Researcher: The target is crotonobetainyl-CoA:carnitine CoA-transferase from an unclassified Mesorhizobium.

Target sequence: MHDEYDLQRFVSAQDPVYDDALAILRQGMMCTPYMEFIFPRLATRRSGTAPEPYSITSLDEASAYLSFPILGGRYRECVGTLQRLSGLSARAVFGEVDAKKLHASLTLFSEASNDEFLLETIFDVWFDGLLDEETMNDLYLIS

Starting minibinder: LISLDEGVQAIKRIRRTADSLPPLAVKHRLERFYNNTLPQLTPEDRERAKAVALEAADEGIAQAGKDGNPALREVFIEFRRKLLQ

The predicted pose of the binder on its target:
Amino acid sequence: MHDEYDLQRFVSAQDPVYDDALAILRQGMMCTPYMEFIFPRLATRRSGTAPEPYSITSLDEASAYLSFPILGGRYRECVGTLQRLSGLSARAVFGEVDAKKLHASLTLFSEASNDEFLLETIFDVWFDGLLDEETMNDLYLIS
Amino acid sequence: LISLDEGVQAIKRIRRTADSLPPLAVKHRLERFYNNTLPQLTPEDRERAKAVALEAADEGIAQAGKDGNPALREVFIEFRRKLLQ
């Protein structure tokens, strides 16, 4: 299998901890120690810094991630787990930092998924139906 | 195939989020809806979803006009035109 984006880096990071991360999510908590590679986000566009090792650089990479069997399956399993939880808001349940990270990740992969029902409807559960504006601006406003 | 409800919810999510997004992002999502979501419905459900989409387009045109956002207004006008062809 060709791995143009080195998506194997995510598998290697996830394999030793994935069951623990999923168990944490099932308890209604965020898997805070593992978020950077369980819920990857779009790379920061700051000049002069190296990209974070688990950041996603484009919609094409995010689409490849969702199509990579183990990674796409795990991402959907995690999102489905979150969808089945109830709460007041992502900020109230997970804290402001983790909620912002989750919102950014979900927005990226929602854009990459071509209207996949689970990845579109999760925003109604946790974010009042709103996408993360910073992520959408970074994807669609070149700077 | 998807259900009518799934098709209707797809366009309603676009309507709810459009006014806070760049016009090109809204255009991309509306094009996905027209080209990918609508064809996954039965012909009967597609016509029903198109009726909801026309209402959303009219709302988007009106709101973009009130907001002074001509680029977004044009995005919804073009979407409306596609639905009616």

Modeller: All structures and binding effects here are computed predictions, not measurements.

Researcher: Binder H28, on helix 2, hydrogen-bonds to target E111 and Y140 and rests against that tyrosine. Does H28E make a better or worse binder?

Modeller: A far worse one, by prediction, with no reliable bound arrangement. Glutamate probably repels E111 and cannot replace the ring contact.

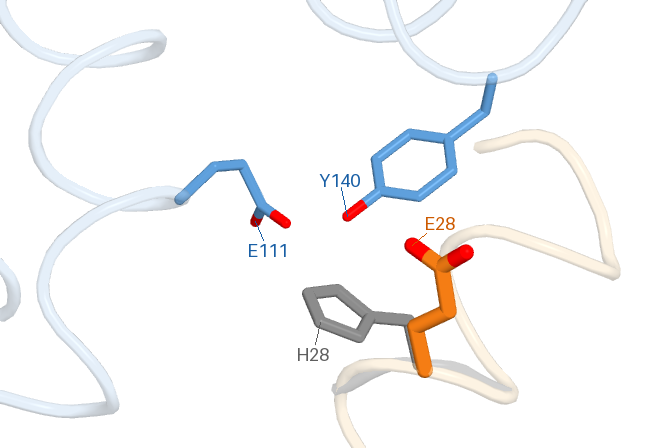
H28E laid onto the earlier pose near target E111 and Y140, with the old side chain gray, the new orange and target residues blue. Only one of the repeated predictions is pictured each time, with dashes for its possible hydrogen bonds; the description keeps to bonds found in a majority of the models.

Researcher: Binder R29 forms salt bridges with target E111 and E120. Which way, if any, does R29M move binding?

Modeller: Downward in the prediction, and the binder's placement becomes uncertain. Methionine is long but lacks the positive charge these carboxylates seem to need.

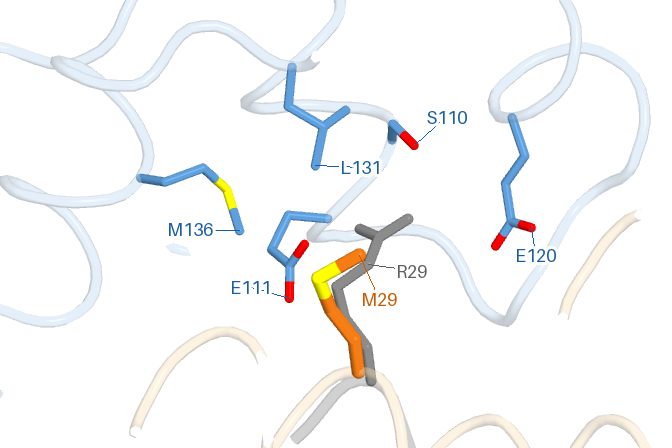
R29M with target S110, E111, E120, L131 and M136.

Researcher: Does H28R, replacing the histidine beside target E111 and Y140, gain or lose affinity?

Modeller: It loses much predicted affinity, and no clear pose emerges. Both charges fare poorly, suggesting that histidine's compact shape and hydrogen bonding matter.

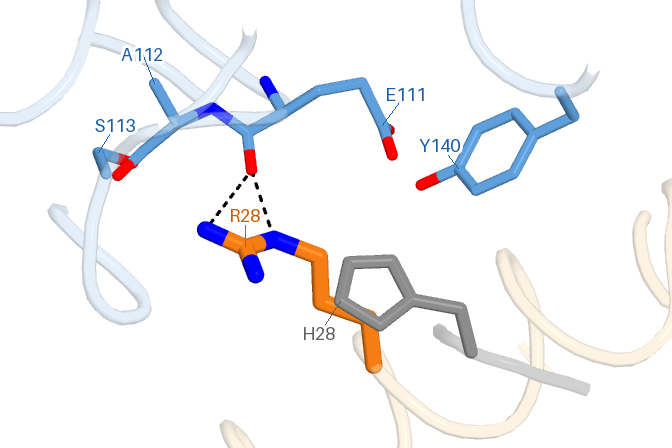
H28R with target E111, A112, S113 and Y140.

Researcher: Up, down or flat for R29S, at the arginine bridging target E111 and E120?

Modeller: Predicted binding goes far down, without a dependable pose. Serine presumably offers neither the charge nor the reach.

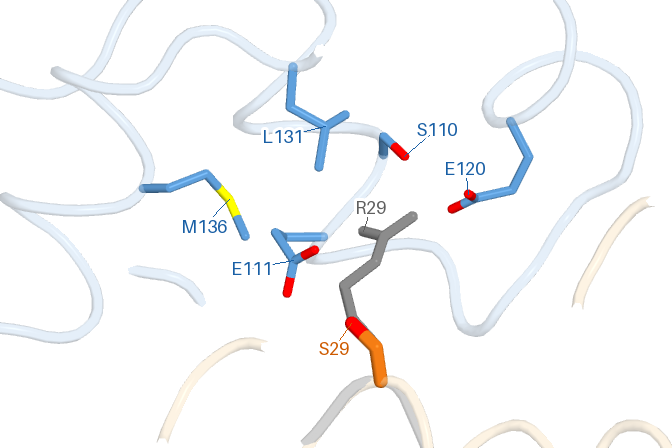
R29S laid onto the earlier pose near target S110, E111, E120, L131 and M136.

Researcher: Binder loop residue L21 lies against target M136. Is L21I likely to harm binding?

Modeller: No, it is predicted to help, and this candidate becomes the template for further mutations. I21 keeps M136 and adds target L131, while binder R32 stops packing against target D115. Isoleucine's branching near the backbone may fit this hydrophobic patch better.

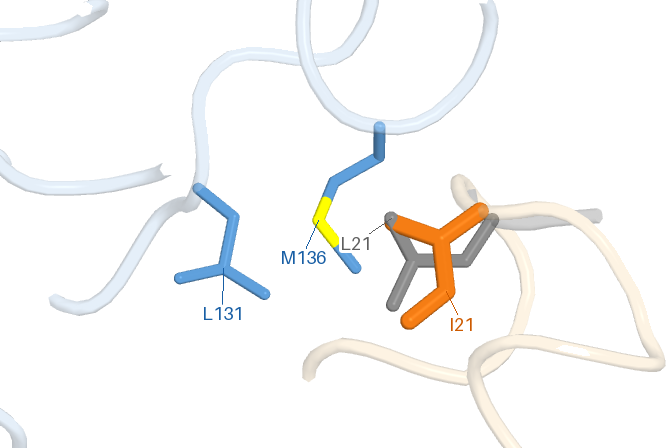
L21I with target L131 and M136.

Researcher: Binder R29 now hydrogen-bonds to target S110, pairs with E111 and touches L131. Is R29Y better or worse?

Modeller: Far worse in the model, with no settled placement. A rigid, neutral ring probably cannot mimic arginine's flexible reach toward acidic groups.

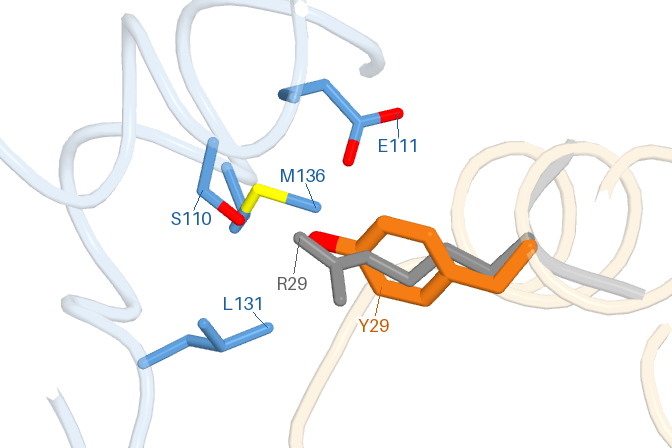
R29Y laid onto the earlier pose near target S110, E111, L131 and M136.

Researcher: Binder A25, on helix 2, sits against target Y140. In what direction does A25M move binding?

Modeller: Steeply downward, by prediction. The pose is uncertain, but there may be room for little more than a methyl group.

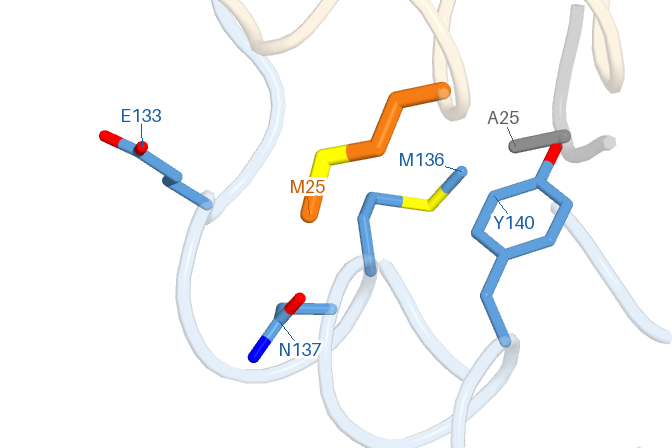
A25M with target E133, M136, N137 and Y140.

Researcher: Binder E6, on helix 1, touches target F117. Does E6V gain or lose affinity against the template?

Modeller: It gains predicted affinity and is carried forward. V6 still meets F117, while binder R13 and R32 gain packing against target E120 and D115, respectively. Those shifts may contribute, but the F117 contact alone gives no clear explanation.

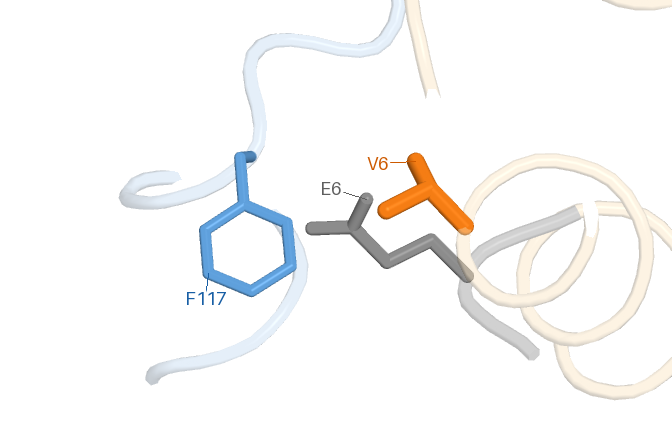
E6V with target F117.

Researcher: Binder Q40, on helix 2, has no consistent target partner. Up, down or flat for Q40R?

Modeller: Down, the model says, so Q40 stays. The arginine only grazes target N114 and D115, which does not explain the loss.

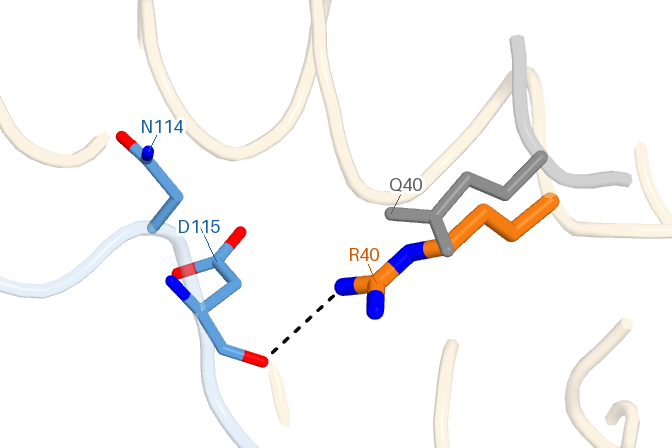
Q40R with target N114 and D115.

Researcher: On binder helix 1, V6 touches target F117, T17 touches target L131, and D19 has no stable contact. Is V6E/T17N/D19E likely to be harmful?

Modeller: No, a large benefit is predicted, making this the template. E6 retains F117, and E19 has no regular partner. N17 keeps L131 and hydrogen-bonds to the target backbone at G129 and L131. Binder R16 gains target G129 and L130, while binder R32 loses packing against target N114. Asparagine's amide plausibly anchors the target loop, but this candidate cannot separate the three mutations.

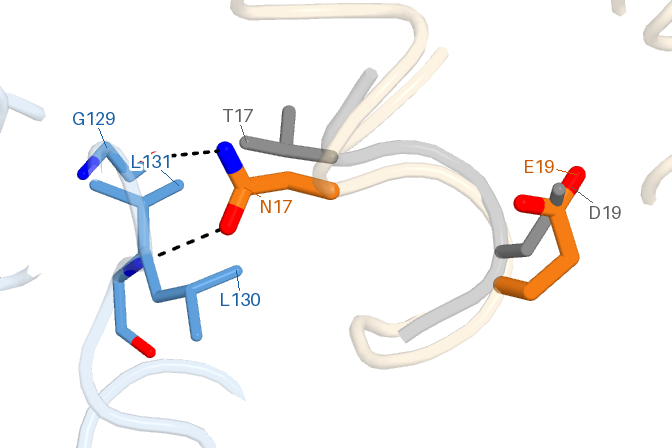
T17N and D19E with target G129, L130 and L131.

Researcher: Binder R32, on helix 2, bonds to the target backbone at S110 and S113 and forms salt bridges with D115 and E120. Is R32S better or worse?

Modeller: Worse, as modelled. Serine only hydrogen-bonds to D115, and binder P22 and H28 lose packing against target N137 and E111, respectively. It is probably too short to span arginine's network, and it lacks the charge.

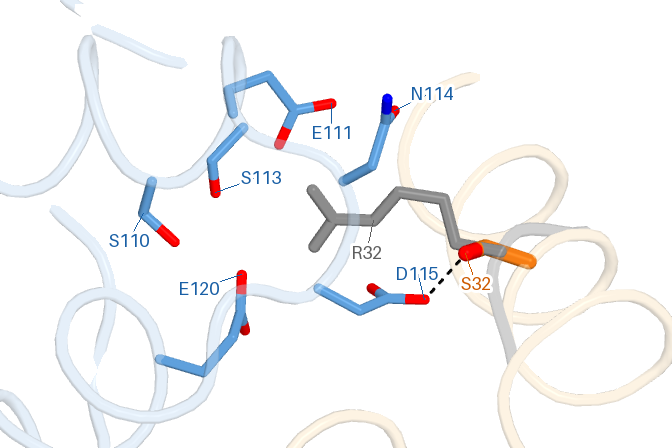
R32S with target S110, E111, S113, N114, D115 and E120.

Researcher: Binder E6 again lies against target F117. Which way does E6V move binding in this template?

Modeller: Predicted binding stays about level, so E6 remains. Valine keeps F117, while binder R32 loses its salt bridge to target D115. Valine's earlier benefit apparently depends on context, and the triple mutation's gain points to T17N, D19E or both.

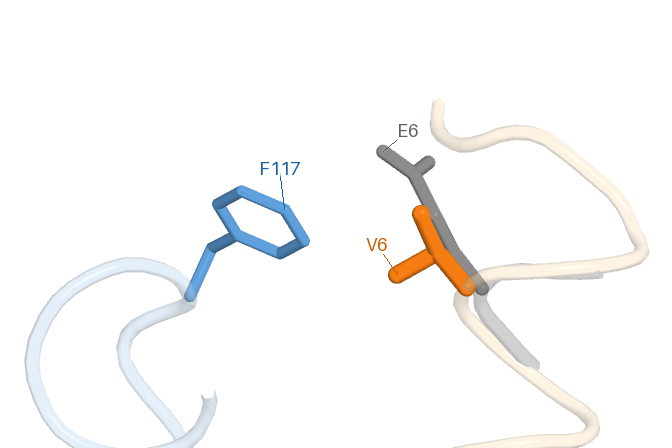
E6V with target F117.

Researcher: Binder F33, on helix 2, only brushes target D115. Does F33H gain or lose affinity?

Modeller: Neither, by prediction, and the template keeps F33. Histidine's contact is similarly marginal, so this position probably contributes little directly.

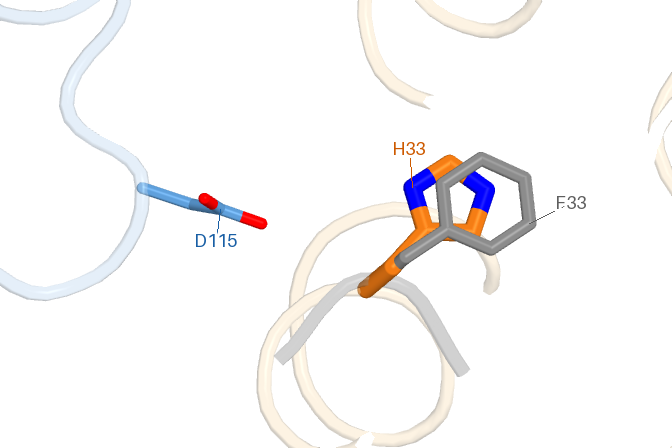
F33H with target D115.

Researcher: Binder loop residue P22 nestles among target M136, N137, Y140 and L141. Up, down or flat for P22A?

Modeller: Far down in the prediction. Alanine trades that packing for a backbone hydrogen bond to N137. Binder S20 and R32 lose packing against target E133 and D115, though binder R29 gains target M136 and R32 pairs with target E111. Proline's ring likely both fills this patch and stiffens the loop.

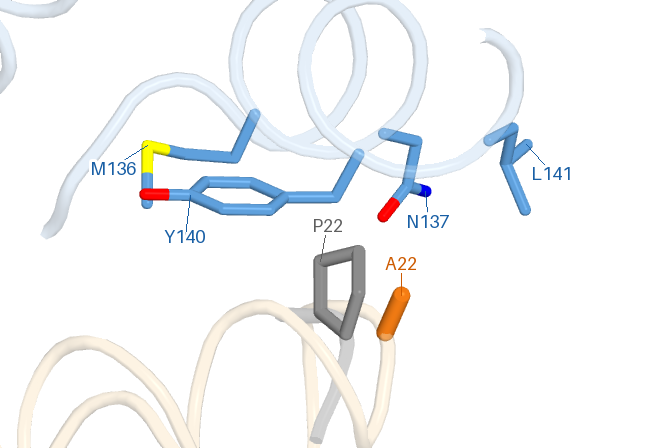
P22A with target M136, N137, Y140 and L141.

Researcher: Binder E6 touches target F117, binder I21 touches target M136, and binder R29 engages target S110, E111, E120 and L131. Is E6A/I21F/R29E likely to be harmful?

Modeller: Yes, severely so by prediction, leaving no trustworthy pose. Placing glutamate beside E111 and E120 is a plausible cause, consistent with the other R29 losses, but no single mutation is isolated.

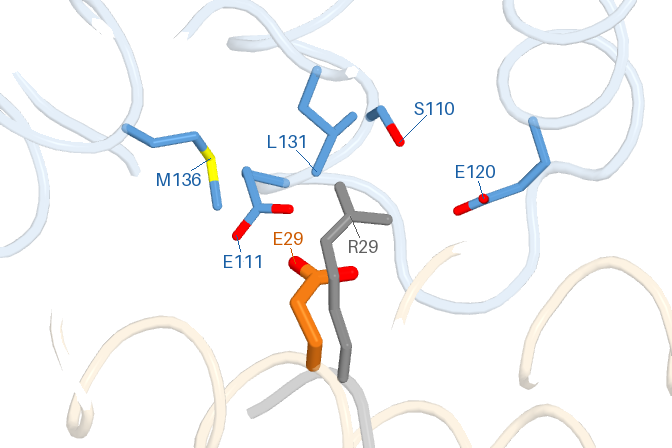
R29E with target S110, E111, E120, L131 and M136.

Researcher: Does A25L, at the alanine facing target Y140, make a better or worse binder?

Modeller: A far worse one is expected. Leucine meets target M136 instead. Binder H28 loses its hydrogen bond to Y140 and its packing against target E111, and binder P22 loses target N137. As with methionine, added bulk probably disrupts a close fit.

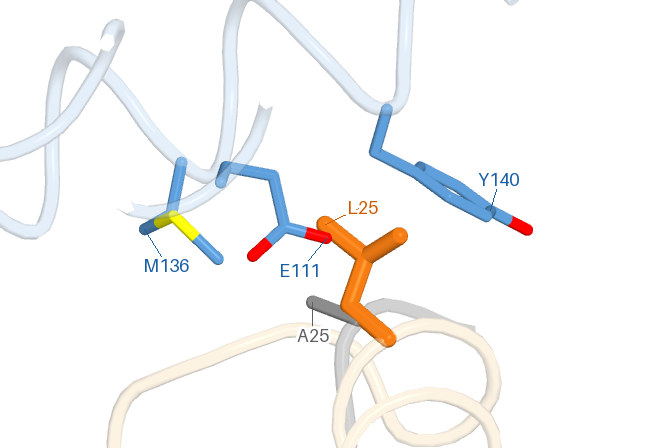
A25L with target E111, M136 and Y140.

Researcher: Binder I21 rests on target M136. In what direction does I21V move binding?

Modeller: Computed binding stays about the same, so I21 is retained. Valine keeps M136, and binder R32 regains target N114. Valine shares isoleucine's branching near the backbone, which may be what suits this spot.

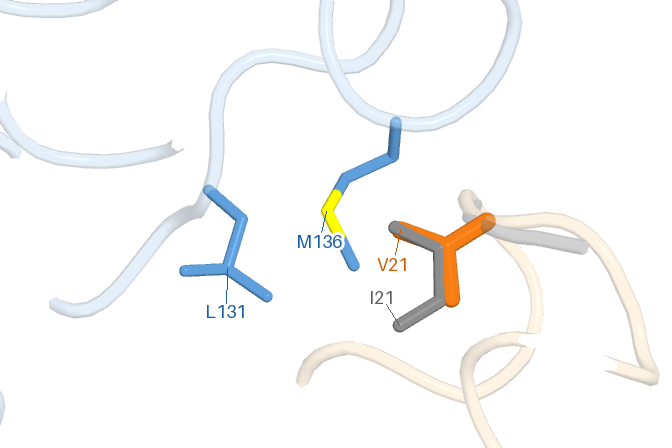
I21V with target L131 and M136.

Researcher: Which candidate is best overall?

Modeller: The one carrying T17N/D19E/L21I, predicted to bind far better than the start, with a confidently modelled interface.

Final sequence: LISLDEGVQAIKRIRRNAESIPPLAVKHRLERFYNNTLPQLTPEDRERAKAVALEAADEGIAQAGKDGNPALREVFIEFRRKLLQ

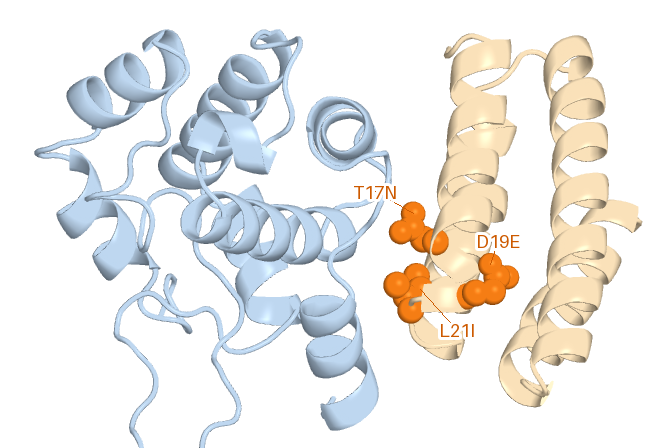
The final complex, with the target pale blue, the binder pale orange and the T17N/D19E/L21I side chains as orange spheres.

Researcher: What does this target want from a binder?

Modeller: The predictions favor long, positive side chains facing its acidic surface: binder R29 and R32 together engage target E111, D115 and E120. Binder R13 and R16 also pair with target D124, though neither is varied.

Against the target helix bearing M136 and Y140, they favor a close fit, with a branched hydrophobic isoleucine or valine at binder position 21, proline at 22, a small alanine at 25 and a hydrogen-bonding histidine at 28. Binder N17 offers an amide to the target loop's backbone, although its benefit is seen only alongside E19. Binder positions 6 and 33 appear more tolerant.

The predictions argue against replacing R29 or R32, putting glutamate or arginine at 28, adding bulk at 25, removing the ring at 22, or introducing arginine at 40.